The target was the bacterial small ribosomal subunit protein bS6.

Target sequence: MNYYENLLVLDSSLDEKALNDAVDRVKNVILKKGGEILKAENWGLNKLAYVLKKHKKGVYMLLVFKAPPATIADLEKFFKVLDPLIKFLIIKLTRKQIEAVENSIVEAENKKVEAEAESNKTETAPAVEEG

Starting binder sequence: GESEEEEYNKIAEARAEYLKLLKSGLSDEEAAIKLVEWMKAKGYTPRVAAFAYAILSVDFESEELIEEIKKIIDEFPDDEDEEIRFGALNQ

This is the structural model for those sequences.
Amino acid sequence: MNYYENLLVLDSSLDEKALNDAVDRVKNVILKKGGEILKAENWGLNKLAYVLKKHKKGVYMLLVFKAPPATIADLEKFFKVLDPLIKFLIIKLTRKQIEAVENSIVEAENKKVEAEAESNKTETAPAVEEG
Amino acid sequence: GESEEEEYNKIAEARAEYLKLLKSGLSDEEAAIKLVEWMKAKGYTPRVAAFAYAILSVDFESEELIEEIKKIIDEFPDDEDEEIRFGALNQ
Repeated sequence: MNYYENLLVLDSSLDEKALNDAVDRVKNVILKKGGEILKAENWGLNKLAYVLKKHKKGVYMLLVFKAPPATIADLEKFFKVLDPLIKFLIIKLTRKQIEAVENSIVEAENKKVEAEAESNKTETAPAVEEG
Repeated sequence: GESEEEEYNKIAEARAEYLKLLKSGLSDEEAAIKLVEWMKAKGYTPRVAAFAYAILSVDFESEELIEEIKKIIDEFPDDEDEEIRFGALNQ
């Protein structure tokens, strides 16, 4: 099992359901190989929206996963037929980078716990989390 | 963490350099090559340079450009027993 980061740049004209479907198909390639999705972040257009807006037409999705090395060839084959995919990057993580990613995952969970605690402190009913 | 903010700042710095290269009259592809060479000289890690390139360059690269960028990324200093394996960029 190796740890990987996979940046996906998808056509921004996709609606949200088509975007999620494309990402789910990528996840399924990983899962079918016995891999595990550790992190999935939608970087959207807004995370780096100030960068060359005229030249950037993609929505950026980051996957962090662990999988057998053979999974990468399967992903590359699948990417060639995943029509909404504009480009991708796959990085095999080193031990230092794995540790940093795991800390980032832990920090993100802590922020969600703190945000939920802050929501519970406000008298307002919590919004539906899926929105 | 610190590495996330540090990476974001490095990408912002790389963006400023890329804009300078484009304003100097370079084509998008030549500017991308020079950007990655600049990041190598600046001591970026291969991972951060690969992310910066993927985020900053045009969304539709030629295969020749992708292969050239991979060659430059492979020249970055390896400071550990194993480093980032550069994945294939595809259109």

Every structure and every effect on binding described here was computed, not measured.

## Mutant 1

The Asp59Met, Glu61Gln, Arg85Glu form of the binder was predicted to grip the target less tightly. Met59 traded hydrogen bonds with target Lys57, Gly58 and Tyr60 for packing, and Gln61 gave up a salt bridge to target Lys87. Glu85 brought a negative charge near target Glu76, probably an added penalty.

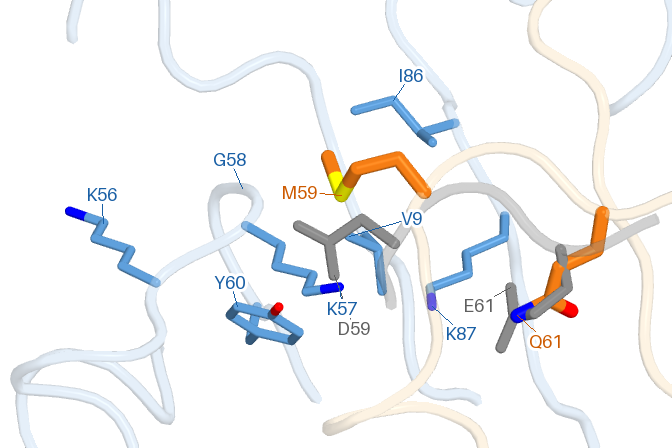
Asp59Met and Glu61Gln near target Lys57, Tyr60 and Lys87, with old side chains gray, new ones orange and target residues blue. In every panel, a dashed line is a polar contact in that particular model; the text follows the consensus of the predictions, so the two can differ.

## Mutant 2

With Val58Asn and Asn90Leu introduced, the binder's predicted affinity held about steady. Residue 58 bonded to target Lys87 through its backbone, which either side chain allowed, and residue 90 only grazed target Ile86 in both forms.

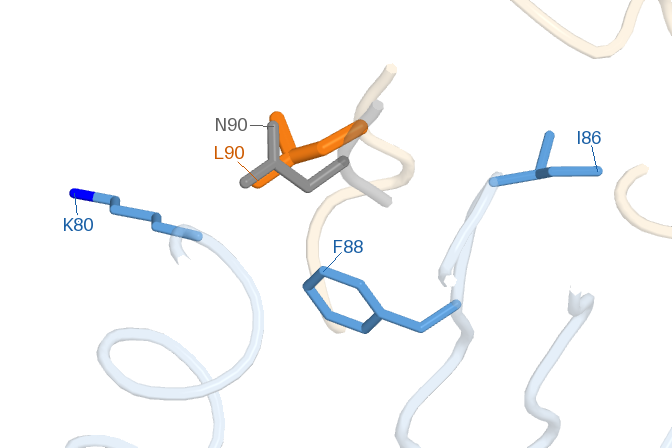
Asn90Leu beside target Lys80, Ile86 and Phe88.

## Mutant 3

Under Glu82Asp, Ile84Val and Ala88Glu, modelled binding was impaired. Binder positions 82 and 88 had little contact to lose. Valine, one carbon shorter than isoleucine, no longer packed properly against target Ile91, a plausible source of the decline.

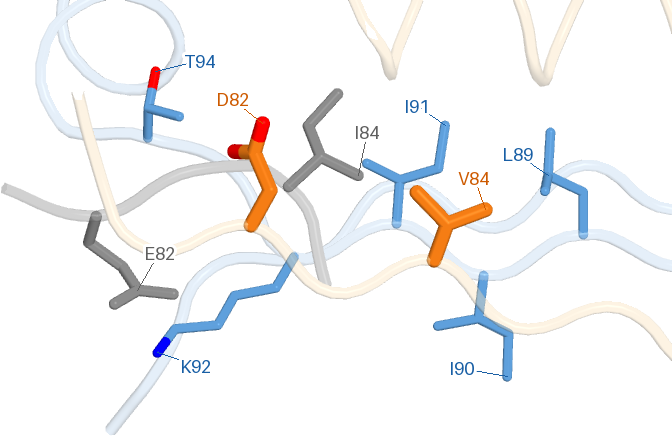
Ile84Val and Glu82Asp near target Ile91, Lys92 and Thr94, with the parent laid onto the new pose.

## Mutant 4

Once the binder acquired Glu82Gln and Leu89Val, the complex was predicted to be far more stable. Both loop positions had previously just brushed the target. Gln82 now packed against target Ile91 and hydrogen-bonded to Gln97 and the Lys92 backbone; an amide can donate hydrogen bonds, which a carboxylate cannot. Val89 settled against target Leu85 and Ile86, pairing backbones with the latter. The two substitutions shared the credit, and this mutant became the parent.

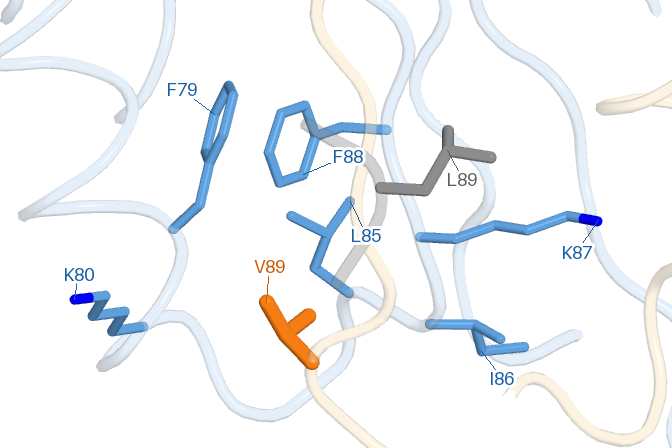
Leu89Val among target Phe79, Leu85, Ile86 and Phe88, with the old binder laid onto the new pose.

## Mutant 5

The Leu22Gln, Glu61Leu, Gln82Asn mutant's predicted engagement with the target faded. Asn82 kept glutamine's contacts, but Gln22, on the binder's first helix, lost leucine's hydrophobic contact with target Leu52. Leu61 lost a marginal contact with target Lys87, and binder Arg15 and Glu80 let go of target Leu48 and Thr94.

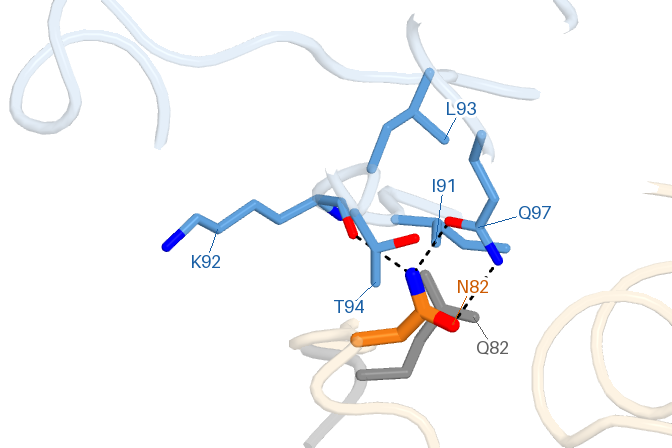
Gln82Asn beside target Ile91, Lys92 and Gln97.

## Mutant 6

The Gln82Ser, Gln91Asn form was predicted to hold the target far less tightly. Binder residue 91 made no lasting contact either way. Serine seemed too short to replace Gln82, losing the packing against target Ile91 and both hydrogen bonds. Nearby, binder Glu83 lost its salt bridge to target Lys92.

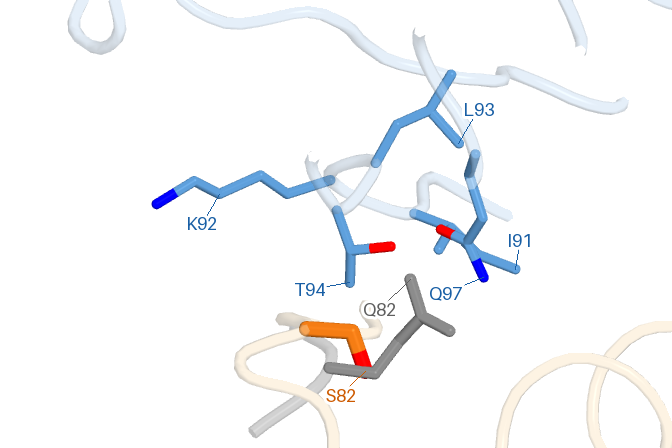
Gln82Ser beside target Ile91, Lys92 and Gln97.

## Mutant 7

With Ala54Val, Asp59Val and Asp79Glu introduced, the computed affinity rose. Val54, on the binder's third helix, kept alanine's backbone hydrogen bond to target Lys87 and its contact with Leu89, and added packing against Lys87. That snugger fit was the likeliest explanation, since binder residue 59 only skimmed the target and residue 79 stayed clear. All three substitutions were carried forward in the new parent.

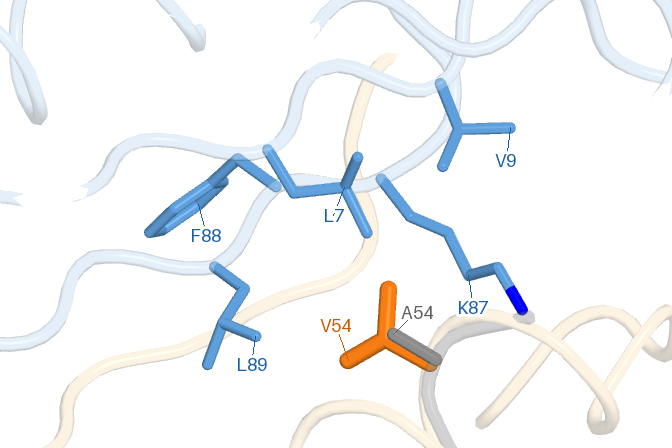
Ala54Val against target Lys87 and Leu89.

## Mutant 8

Predicted binding under Phe51Trp and Val54Tyr was severely impaired. Binder Phe51 had lain against target Glu5, Leu7, Trp43, Leu62, Leu89 and Ile91, a largely hydrophobic sheet surface. Tryptophan added a hydrogen bond to Glu5 but lost Ile91, while Tyr54 reached further target residues, including Tyr60 and Phe88. The added contacts did not explain the decline, though two enlarged side chains may have crowded the site.

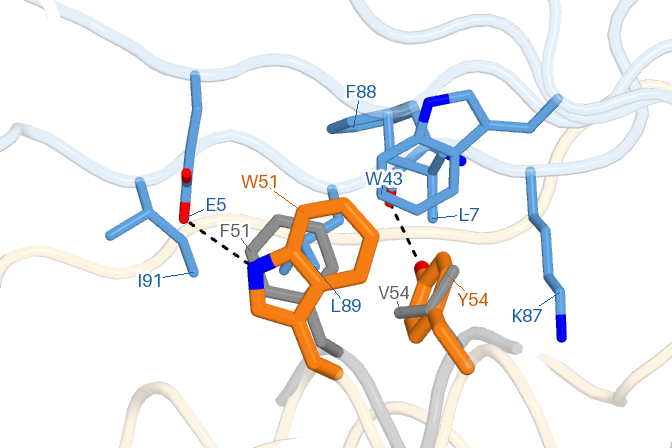
Phe51Trp and Val54Tyr over target Glu5, Trp43, Phe88 and Leu89.

## Mutant 9

With the binder carrying Arg47Leu and Phe60Glu, the complex was expected to be much less stable. The mutant could not be placed reliably, so its contacts were unknown. In the parent, Arg47 formed a salt bridge with target Glu5 and leaned on Ile91, whereas Phe60 hardly met target Lys56. Losing the charge pair was the more probable cause.

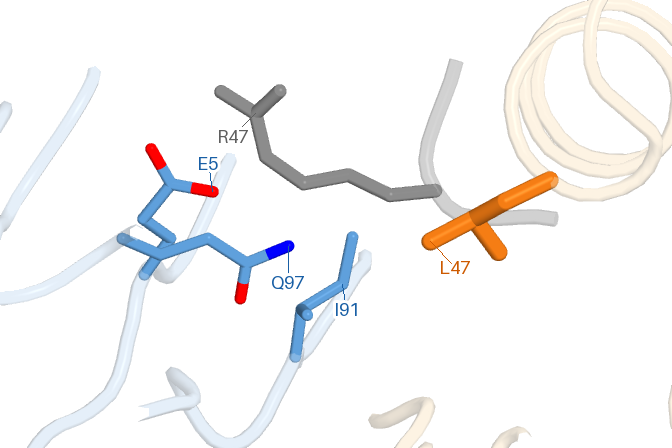
Arg47Leu near target Glu5, Ile91 and Gln97, with the mutant laid onto the parent's pose.

## Mutant 10

The Ile55Phe, Gly87Tyr mutant's modelled engagement faded sharply. Phe55 stayed on target Tyr60 but exchanged Leu7 for the polar Asn46. Tyr87 kept glycine's backbone pairing with target Phe88 and added packing there. Binder Asp28 lost its salt bridge to target Lys54, and Val89 left target Phe79, suggesting that the new rings disturbed the wider fit.

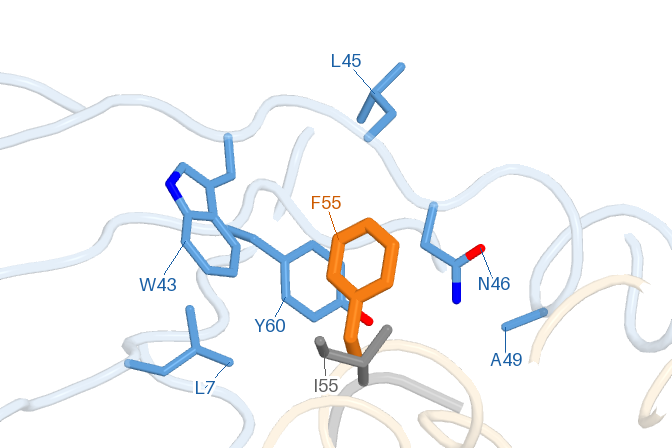
Ile55Phe among target Leu7, Asn46 and Tyr60.

## Mutant 11

The Tyr18Glu, Arg85Gln form was predicted to grip about as tightly as the parent, which was retained. Glu18 lost tyrosine's contact with target Leu52. Gln85 lost arginine's packing on target Ile72 and salt bridge to Glu76, but still paired backbones with Ile90. New contacts from the binder's first helix, including a salt bridge from Glu4 to target Lys47, may have compensated.

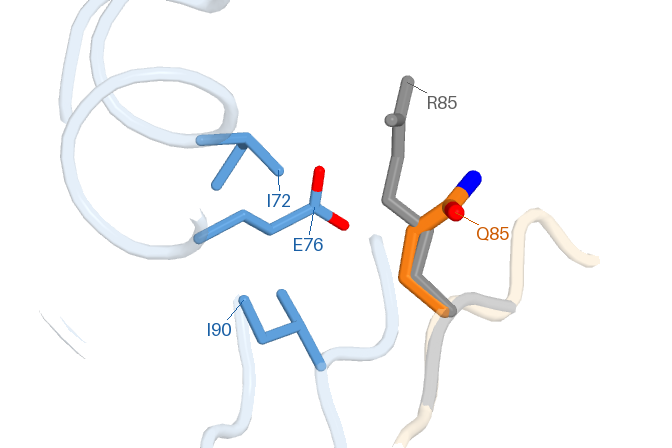
Arg85Gln beside target Ile72, Glu76 and Ile90.

## Mutant 12

With Gln82Glu and Gln91Tyr introduced, the predicted affinity fell steeply. Glu82 still hydrogen-bonded to target Gln97, but left Ile91 and the Lys92 backbone. Because glutamate matches glutamine in size, the neutral amide itself appeared to matter. Tyr91 lost only a glancing contact with target Ile86, although its effect could not be separated.

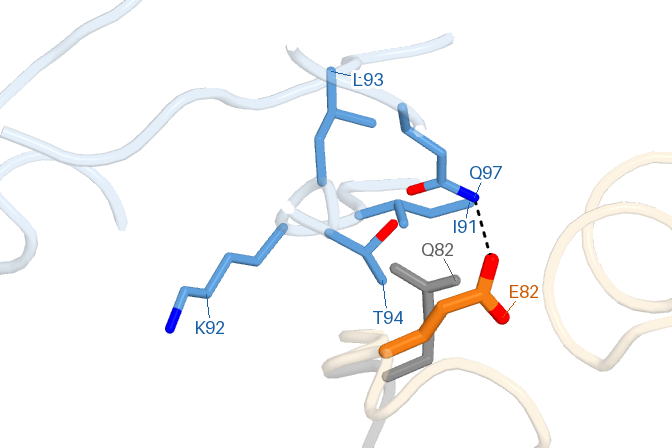
Gln82Glu beside target Lys92, Thr94 and Gln97.

## Mutant 13

Under Ala50Val, Val54Leu and Glu80Ser, computed binding was greatly impaired. Val50 and Leu54 kept their partners, including target Leu89, but Ser80 lost glutamate's hydrogen bond to target Thr94. Binder Ile55 also lost its backbone bond to target Tyr60, perhaps because the bulkier side chains nudged the helix.

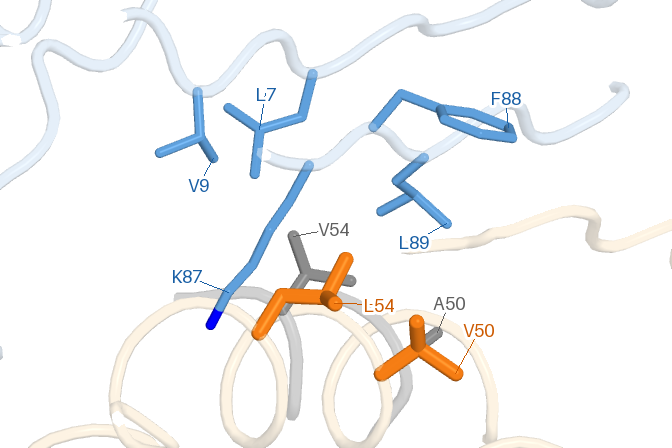
Val54Leu and Ala50Val against target Lys87 and Leu89.

## Mutant 14

After the binder acquired Ile11Leu, Phe60Asp and Gly87Ser, the modelled complex was about as stable as before, and the parent stayed. Residue 11 lay off the interface, and residue 60 remained at its fringe. Ser87 preserved the backbone pairing with target Phe88, so a small side chain apparently fitted there. The tolerance of an acid at 60 also pointed to Arg47Leu as the trouble in mutant 9.

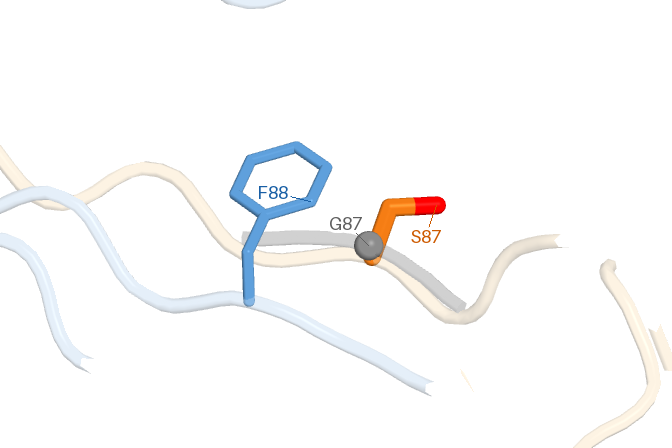
Gly87Ser beside target Phe88.

## Mutant 15

The Tyr8Glu, Ile84Tyr, Arg85Trp mutant's predicted engagement weakened greatly. Residue 8 made no lasting contact, and Tyr84 still lay on target Ile91. Trp85 spread across target Tyr4, Ile72, Glu76, Ile90 and Lys92 but gave up the Glu76 salt bridge. Mutant 11 had tolerated that loss, so bulk on the binder's strand seemed the better explanation.

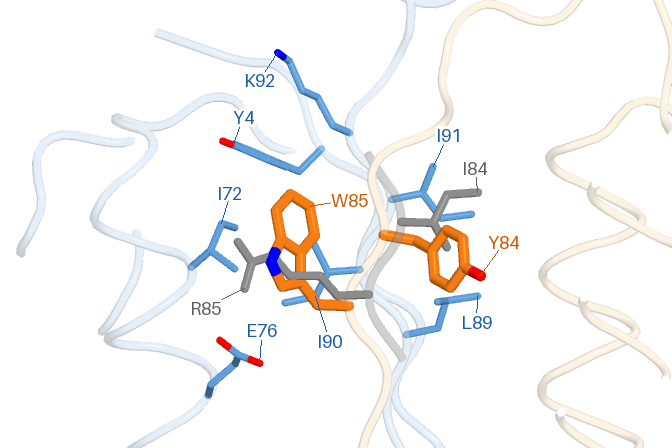
Arg85Trp and Ile84Tyr near target Ile72, Glu76, Ile90 and Ile91.

## Mutant 16

The Leu56Lys, Phe86Gly form was predicted to grip far less tightly, and no trustworthy pose emerged. In the parent, Phe86 packed against target Leu89, while Leu56 only grazed target Leu48 and Leu52. Glycine removed the ring and may have loosened the binder's strand; lysine may also have suited its hydrophobic surroundings poorly.

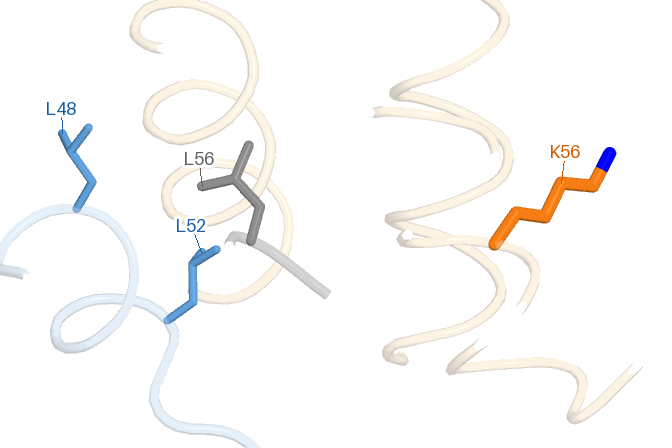
Leu56Lys near target Leu48 and Leu52, with the mutant laid onto the parent's pose.

## Mutant 17

With Phe51Lys and Arg85Tyr introduced, the computed affinity dropped sharply. Lys51 formed a salt bridge with target Glu5 but lost Leu7 and Leu62, and the binder shifted. Tyr85 kept target Ile72 and Ile90 but not Glu76. As with tryptophan, a new polar bond at 51 apparently could not replace phenylalanine's fit, though neither substitution was tested alone.

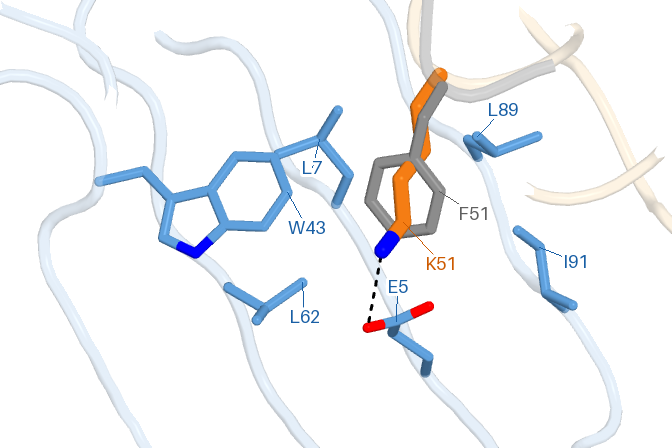
Phe51Lys over target Glu5, Leu7, Trp43 and Leu62.

## The final design

The best design was mutant 7, carrying Ala54Val, Asp59Val, Asp79Glu, Glu82Gln and Leu89Val. It was predicted to bind far better than the starting binder, with a confidently modelled interface.

Final binder sequence: GESEEEEYNKIAEARAEYLKLLKSGLSDEEAAIKLVEWMKAKGYTPRVAAFAYVILSVVFESEELIEEIKKIIDEFPDEEDQEIRFGAVNQ

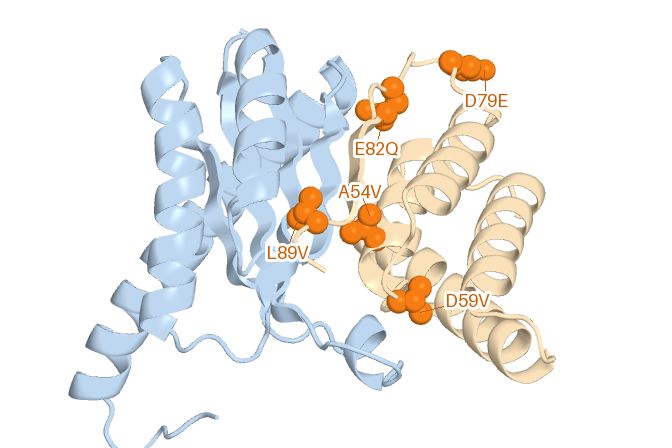
The final complex, with the target pale blue, the binder pale orange and side chains that differ from the start as orange spheres.

The predictions favored a helix fitted closely to the target's sheet: binder Phe51 on the patch around target Leu7, Trp43 and Leu62, compact Ala50 and Val54 against target Leu89, Ile55 against target Tyr60, and positively charged Arg47 opposite target Glu5.

They also favored a binder strand paired with target Phe88 and Ile90, with hydrophobic Ile84 and Phe86 covering target Ile91 and Leu89, arginine or glutamine at 85, and glycine or serine at 87. In the flanking loops, the preferred residues were Glu80 for target Thr94, the neutral amide of Gln82 for target Lys92 and Gln97, and Val89 for target Phe79 and Leu85.

Because substitutions always came in groups, these preferences remained inferences. The designs predicted to bind best avoided larger rings at binder positions 51, 54, 55, 84, 85 and 87, an acid facing target Glu76, and shortened side chains at 80, 82, 84 and 86.